# Fitting a helical minibinder to a Bacteroidales phosphohydrolase

A histidine sits between a proline and an isoleucine in a loop of our target, a phosphohydrolase from Bacteroidales. That loop and its flanking helices form the site for a three-helix binder of 69 residues.

Target sequence: MEENNKWVVAAAKVAQRLHKDQKDKAGVDYFSGHLSYVASLGKTWQEKVVGYLHDANEDTPNSIDSILMMLEEESKDTLLAPERDKISKALLLLNHHTTKSREEYIKCISRDPLAKAVKINDLTHNMDVRRLPHISPKDIERFERYRKEYAILIKEFTRNIVH

Starting binder: MKYSNEEREEALIELQKLFNTGDDKKVKEFRESINKEYKEKAKKIKDEDEKNELFEELLIEHALKLAKQ

Modelled complex:
């Protein structure tokens, strides 16, 4: 558990570097705001790592492989192949450009436990209406969409729990 | 702005509660009630900043009414 903390620290440093000049819709620094919040909700080191890095492929000109190389470089270590594969797949799924529609995007995410957990955390932050200094009609539409996507992911999580 | 910062905060808390219910019908009814009133009141407004202020005032007004239900 604590040995894997170095991956979380490395992910934070990589995310901070890649999103250095990025702001969210409220004008808040993207790393210290959104990315750090999503990572903080992670229950495992993998969820925290993916939380920090979940927008790097979508928002920056970096491939998933480049992002993972930066992570390993920063930590001065190499991910075990199964962990690298899980993180790589989750990062790929979390880039909405990998699918033809938001419905398919959410459906693909719902089938991957790591991507699902991180997307739920992402939506939790994005659905907080109090973050915006002003709320427009487009913001209401966006909140409605996020709530529906969140409901799908929570429902699929419940259905996938077989005890 | 017609509403105080405190009233705006209360309204946003109620708006958050509404979205958190997961009740699509209630969310749709809330949005439609605002849109209906906005459409009527915005007809003679040309300034975009005035329209934005109108929308936010209606949002706050309708959200505060949720606290009374």
């Amino acid at each position: 558990m604590e040995e894997n903390n170095k991956w979380v620290v490395a992910a934070a440093k990589v995310a901070q570097r890649l999103h250095k000049d990025q702001k969210d819709k409220a004008g808040v620094d993207y790393f210290s705001g959104h990315l750090s919040y999503v990572a903080s909700l992670g229950k495992t080191w993998q969820e925290k790592v993916v939380g920090y890095l979940h927008d790097a492929n979508e928002d920056t000109p970096n491939s998933i492989d480049s992002i993972l190389m930066m992570l390993e470089e920063e930590s001065k270590d190499t991910l075990l192949a199964p962990e690298r594969d899980k993180i790589s797949k989750a990062l790929l799924l979390l880039n909405h450009h990998t699918t033809k529609s938001r419905e398919e995007y959410i459906k693909c995410i719902s089938r991957d436990p790591l991507a699902k957990a991180v997307k739920i955390n992402d939506l939790t932050h994005n659905m907080d209406v109090r973050r915006l200094p002003h709320i427009s009609p487009k913001d209401i539409e966006r909140f409605e969409r996020y709530r529906k996507e969140y409901a799908i992911l929570i429902k699929e999580f419940t259905r996938n729990i077989v005890h | 702005m017609k509403y105080s910062n405190e009233e705006r905060e209360e309204a946003l808390i109620e708006l958050q509660k509404l979205f958190n219910t997961g009740d699509d019908k209630k969310v749709k009814e809330f949005r439609e009630s605002i849109n209906k009133e906005y459409k009527e009141k915005a007809k003679k407004i040309k300034d975009e900043d005035e329209k934005n202020e109108l929308f936010e005032e209606l949002l706050i007004e309708h959200a505060l009414k949720l606290a009374k239900q």

Nothing here is measured: the structures are modelled, and each outcome comes from comparing predicted interfaces. Each variant is judged against the baseline, the best design so far. Changes are always in the binder, and residues numbered 127 to 148 are the target's.

## 1. Val27Lys

Can lysine replace the helix 2 valine that rests against the target's Glu144?

The variant is a far poorer predicted binder, with no reliable placement on the target. Despite the nearby acid, a long, positive side chain may be hard to accommodate near the target's Arg147.

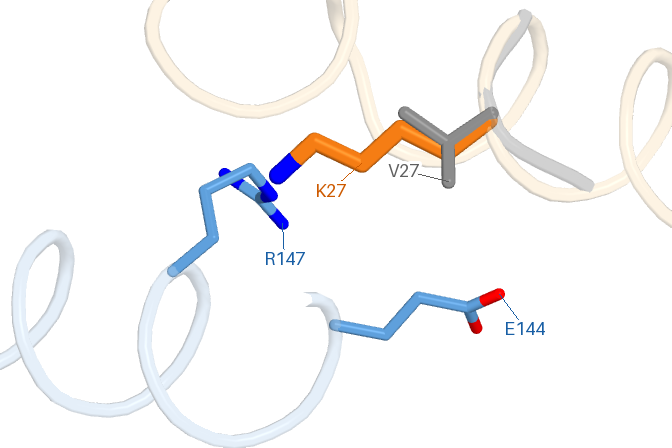
Val27Lys overlaid on the earlier pose near Glu144 and Arg147, with the old side chain gray, the new one orange and target residues blue. Dashes in these pictures mark polar contacts in a single prediction; the description keeps to bonds found in a majority of the models.

## 2. Phe55Leu

In helix 3, Phe55 lies across the target's Ile135, Ser136, Pro137 and Ile140. What happens with leucine?

It underperforms badly in silico, and its position on the target becomes uncertain. Leucine is also hydrophobic, but probably cannot cover as much surface as the flat ring.

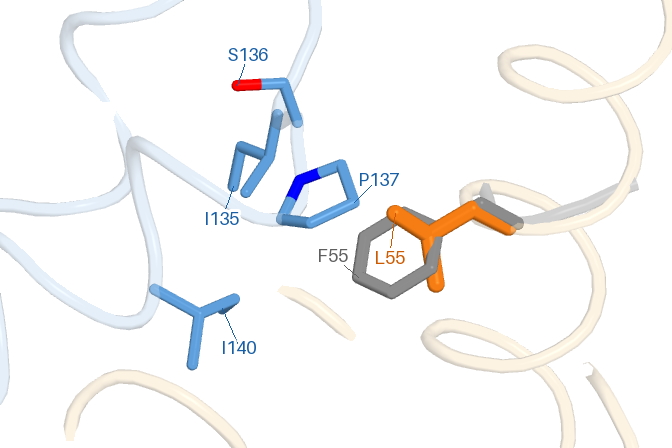
Phe55Leu overlaid on the earlier pose, with Ile135, Ser136, Pro137 and Ile140.

## 3. Tyr38Ser

Tyr38, in helix 2, has no lasting contact with the target. What does a small serine do here?

The variant is predicted to bind much more tightly and becomes the baseline. Ser38 also stays clear of the target, but the binder's Glu9 gains a salt bridge to Arg130, and its Arg31 now leans on Ile140. The effect seems indirect, perhaps through how the helices settle together.

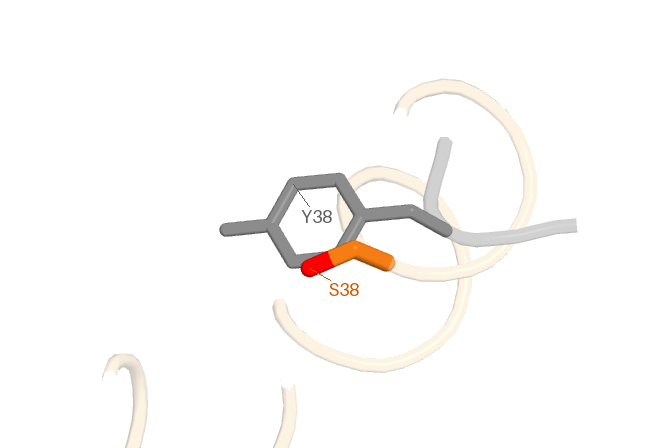
Tyr38Ser, with no target residue close enough to draw.

## 4. Phe55Asn

In the new baseline, Phe55 covers the target's Ile135, Ser136 and Pro137. Can asparagine take over?

This change is predicted to be very harmful. Asn55 reaches only Pro137, although the binder's Leu15 and Leu59 pick up Ile140. A short, polar amide is probably a poor cover for this largely nonpolar patch.

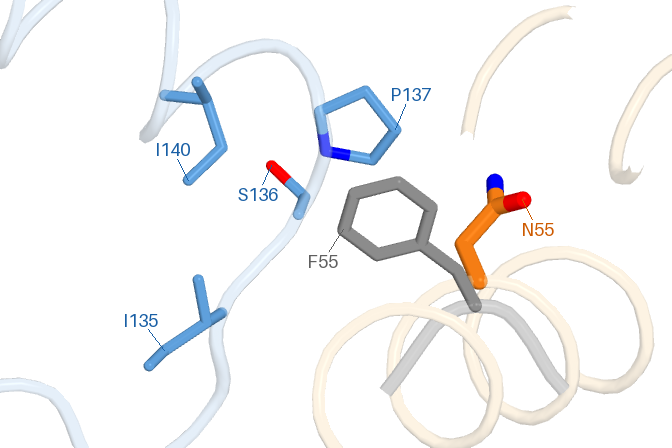
Phe55Asn beside Ile135, Ser136, Pro137 and Ile140.

## 5. Phe55Met

How does flexible methionine compare with the ring on Ile135, Ser136 and Pro137?

Predicted binding is much weaker. Met55 keeps only Pro137. The binder's Leu12 and Leu15 gain Ile135, while its Phe19 loses Glu144 and the Glu9 bridge breaks. Hydrophobicity alone appears insufficient to hold the original arrangement.

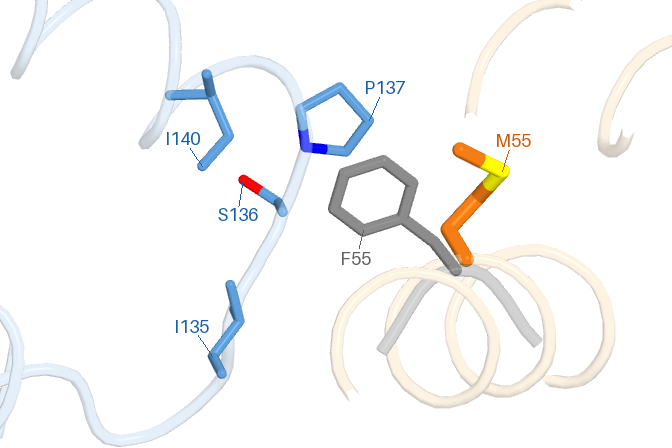
Phe55Met with Ile135, Ser136, Pro137 and Ile140.

## 6. Phe55Ile

What about branched isoleucine where Phe55 meets those same three target residues?

It is a poorer predicted binder, though by less than the earlier replacements. Ile55 touches only Pro137, and the binder's Leu15 trades Val129 for Ile135. A new hydrogen bond from the binder's Glu56 to the Ile135 backbone may soften the loss.

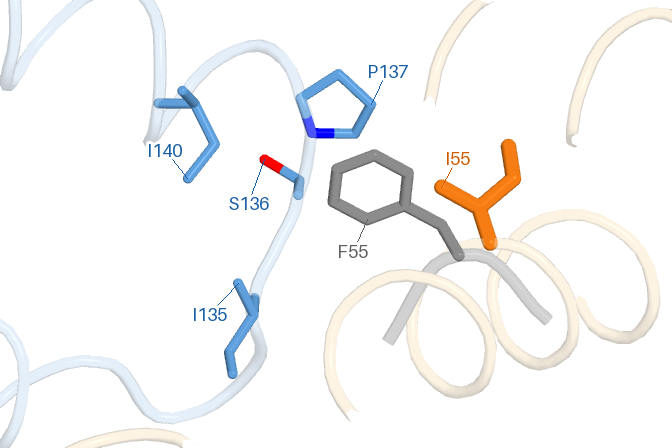
Phe55Ile near Ile135, Ser136, Pro137 and Ile140.

## 7. Gln16Phe

Gln16, in helix 1, hydrogen-bonds to the target backbone at Met127 and Val129 and also nestles against Val129. How does phenylalanine fare?

The variant underperforms by a wide margin in silico. Phe16 lies against Asp128 instead, and both hydrogen bonds vanish. A ring cannot replace the amide's polar groups, so that backbone is probably left without a partner.

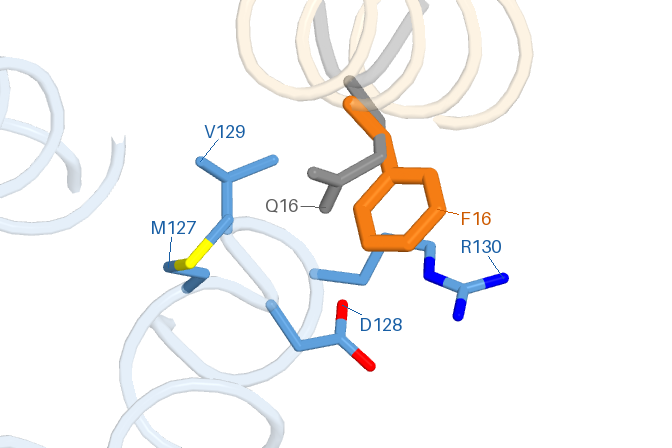
Gln16Phe with Met127, Asp128, Val129 and Arg130.

## 8. Phe19Trp

Phe19, in helix 1, sits among the target's Val129, Ile140, Phe143 and Glu144. What does a larger ring do?

It is predicted to bind far more weakly. Trp19 keeps all four neighbours and adds Arg147, including a hydrogen bond through its own backbone, while the binder's Leu15 loses Val129. The contacts do not readily explain the drop, though the extra bulk may strain the fit.

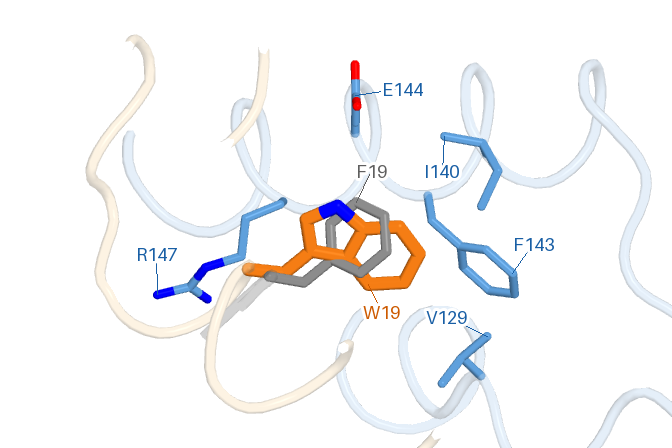
Phe19Trp among Val129, Ile140, Phe143, Glu144 and Arg147.

## 9. Arg31Phe

From helix 2, Arg31 forms a salt bridge with the target's Glu144 and lies against both it and Ile140. Can phenylalanine serve?

The change is predicted to be harmful. Phe31 keeps Ile140 but cannot make the bridge, and the binder's Phe19 and Val27 also lose Glu144. Arginine probably suits this spot by offering both a nonpolar stem and a charged tip.

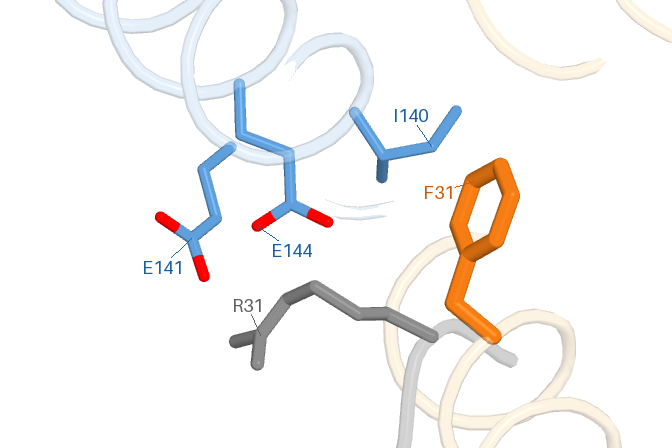
Arg31Phe beside Ile140, Glu141 and Glu144.

## 10. Leu59Ile

Leu59, in helix 3, touches the target's Ile135. What follows from switching to its isomer?

The result is a much poorer predicted binder. Ile59 keeps Ile135 and adds Ile140, but the binder's Glu9 loses Arg130 and its Phe19 loses Glu144. Branching nearer the backbone may disturb helix packing, though the local contacts leave the large drop unexplained.

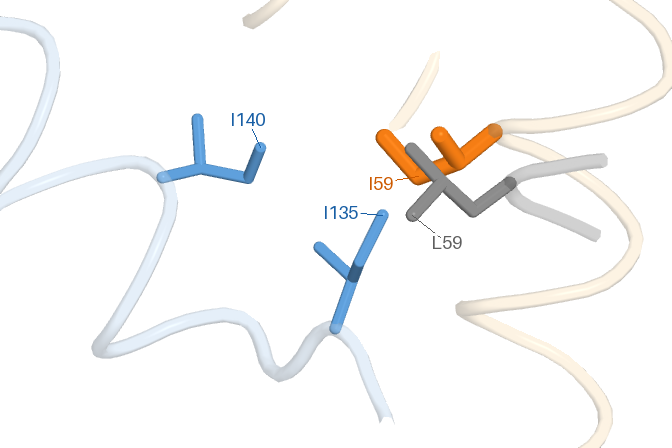
Leu59Ile with Ile135 and Ile140.

## 11. Glu56Thr

Glu56, in helix 3, rests against the target's His134 and hydrogen-bonds to it. How does threonine compare?

Predicted binding weakens sharply. Thr56 bonds to the backbone of Ile135 and leaves the histidine. Glutamate's reach and negative charge likely make it the better partner for His134.

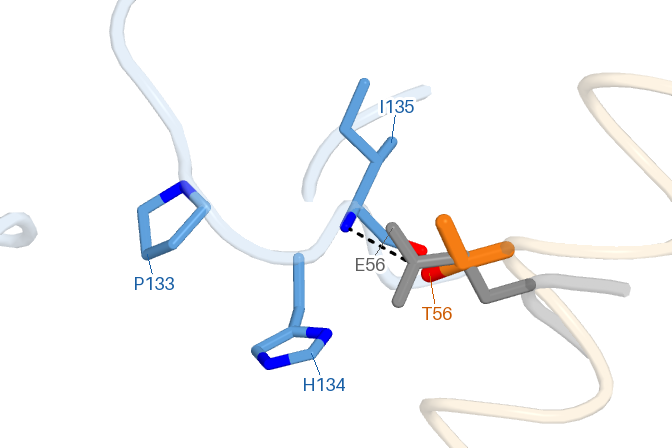
Glu56Thr near Pro133, His134 and Ile135.

## 12. Phe55Leu

With Ser38 now in place, what does leucine do where Phe55 spans the target's Ile135, Ser136 and Pro137?

Again it underperforms heavily in silico. This time it has a defined pose, with Leu55 touching only Pro137. The binder's Leu59 picks up Ser136 and its Leu12 picks up Ile135, but these neighbours apparently cannot stand in for the ring.

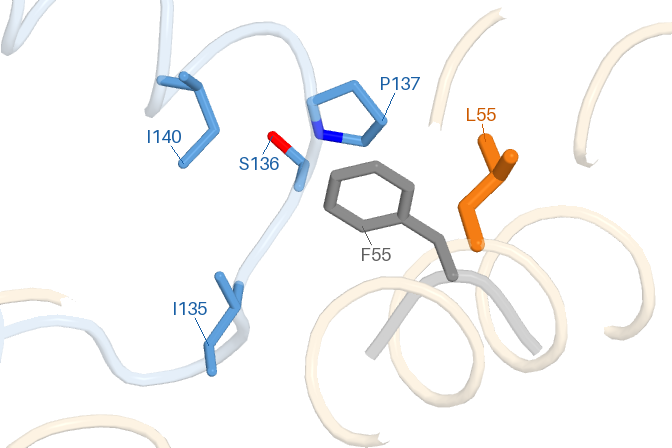
Phe55Leu with Ile135, Ser136, Pro137 and Ile140.

## 13. Arg8Leu

Arg8, in helix 1, hydrogen-bonds to the target backbone at Leu132 and Pro133. Can leucine fill its place?

The change is predicted to be very harmful, and no dependable pose emerges. Leucine's side chain cannot donate hydrogen bonds to backbone carbonyls, so an anchor on the loop is probably lost.

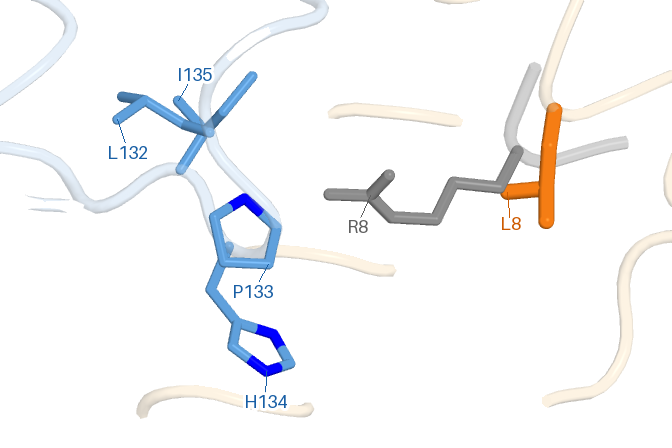
Arg8Leu beside Leu132, Pro133, His134 and Ile135.

## 14. Phe55Arg

Arginine has a flat tip of its own. How does it compare with Phe55 on the target's Ile135, Ser136 and Pro137?

It is a far poorer predicted binder. Arg55 contacts only Pro137, and the binder's Leu15 and Phe19 lose Val129 and Glu144, respectively. A flexible, charged chain seems ill matched to this uncharged patch.

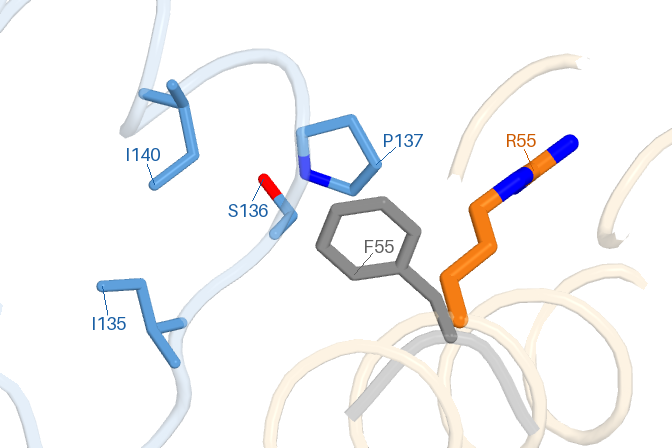
Phe55Arg near Ile135, Ser136, Pro137 and Ile140.

## 15. Phe55Gly

What if the side chain covering Ile135, Ser136 and Pro137 is removed altogether?

The variant is predicted to bind much more weakly and cannot be placed with confidence. Glycine offers the target no side chain to rest against and may also loosen helix 3.

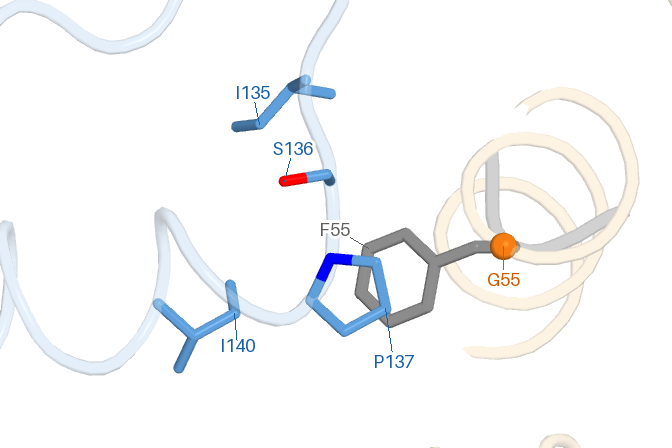
Phe55Gly with Ile135, Ser136, Pro137 and Ile140.

## 16. Phe19Ile

How does smaller isoleucine fare where Phe19 meets the target's Val129, Ile140, Phe143 and Glu144?

It underperforms greatly in silico. Ile19 touches Phe143 and Arg147 but gives up the other three. Together with the tryptophan result, this suggests a hollow that suits phenylalanine's size and shape.

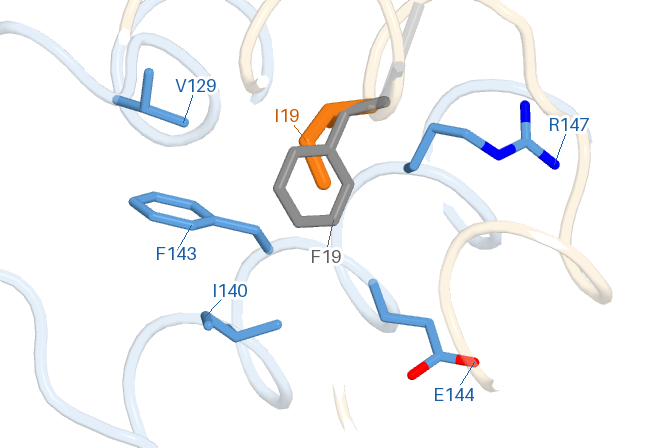
Phe19Ile among Val129, Ile140, Phe143, Glu144 and Arg147.

## 17. Glu9Asp

Glu9, in helix 1, forms a salt bridge with the target's Arg130. What does a shorter acid do?

The change is predicted to be harmless but no real help, so Glu9 stays. Asp9 makes no persistent target contact. The bridge therefore seems to contribute little and is unlikely to explain the gain from Tyr38Ser.

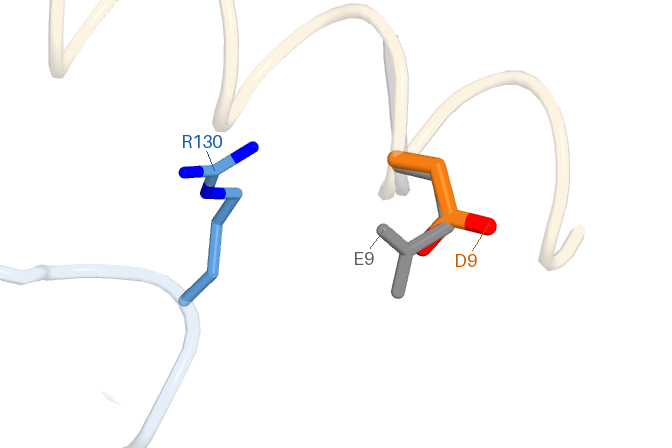
Glu9Asp with Arg130.

## 18. Ile34Leu

Ile34, in helix 2, has no regular contact with the target. What happens with leucine?

The variant outperforms the baseline in silico and replaces it. Leu34 stays off the target too, while the binder's Glu9 loses Arg130 and its Phe19 loses Ile140. These contacts do not explain the gain, but leucine's greater preference for helices may contribute.

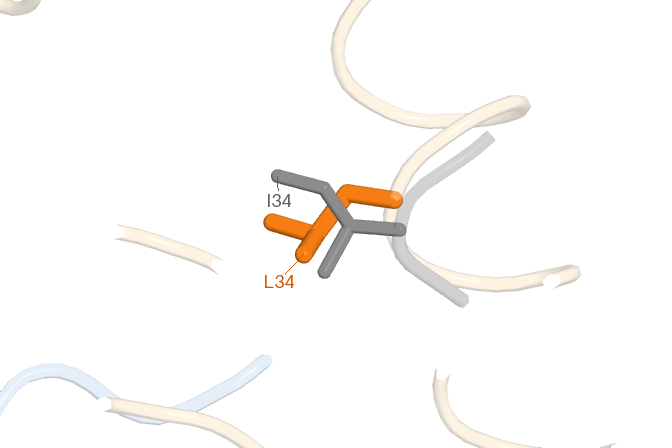
Ile34Leu, with no target residue near enough to show.

## 19. Phe19Ile

With Leu34 present, Phe19 touches the target's Val129, Phe143 and Glu144, and its backbone hydrogen-bonds to Arg147. How does isoleucine do in this setting?

It is predicted to bind more weakly, so Phe19 stays. Ile19 again reaches only Phe143 and Arg147. New contacts from the binder's Arg31 to Glu141 and its Glu56 to the Ile135 backbone apparently fail to make up for the ring.

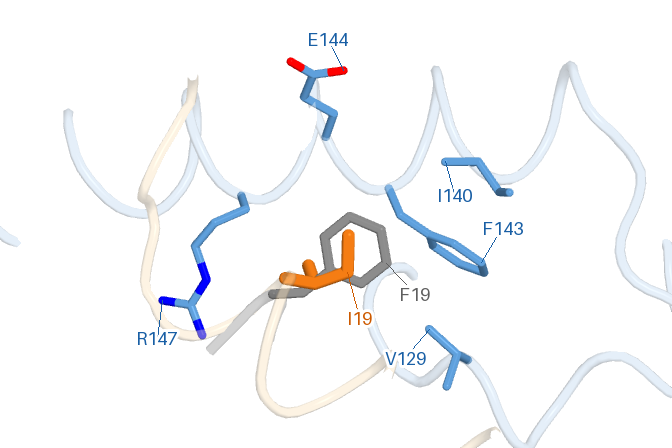
Phe19Ile with Val129, Ile140, Phe143, Glu144 and Arg147.

## What this target wants

The best design is Tyr38Ser/Ile34Leu, a far better predicted binder than the start, with a confidently modelled interface.

Final binder: MKYSNEEREEALIELQKLFNTGDDKKVKEFRESLNKESKEKAKKIKDEDEKNELFEELLIEHALKLAKQ

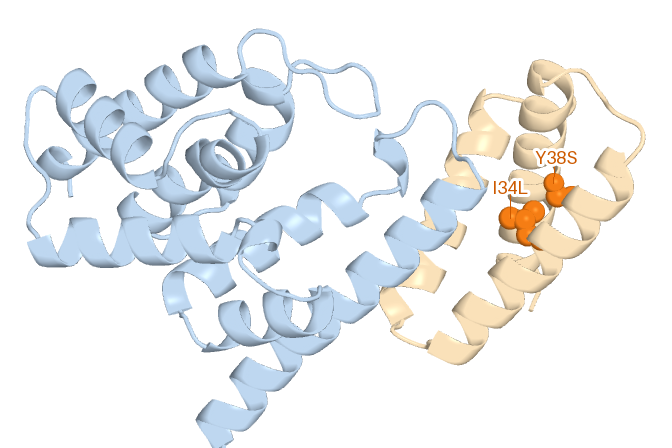
The final complex, with the target pale blue, the binder pale orange and the changed side chains, Leu34 and Ser38, as orange spheres.

The predictions favor two phenylalanines in the binder: Phe55 across the target's Ile135, Ser136 and Pro137, and Phe19 against Val129, Phe143 and Glu144. Leu59 on Ile135 and a compact Val27 beside Glu144 support them. The binder's Leu12, Leu15, Asn20 and Asp24 also meet the target but remain untested.

Around this packing, the predictions favor polar side chains with reach. Arg8 and Gln16 bond to the target's backbone, Glu56 pairs with His134, and Arg31 bridges to Glu144. The bridge from Glu9 to Arg130 looks optional.

The predictions argue against nonaromatic residues at binder position 55, tryptophan or isoleucine at 19, lysine at 27, isoleucine at 59, threonine at 56, and hydrophobic replacements at 8, 16 or 31. Extra contacts alone are no guide to a better design. Both predicted gains come from helix 2 positions with no lasting target contact, where serine at 38 and leucine at 34 may help the binder present the interface it already has.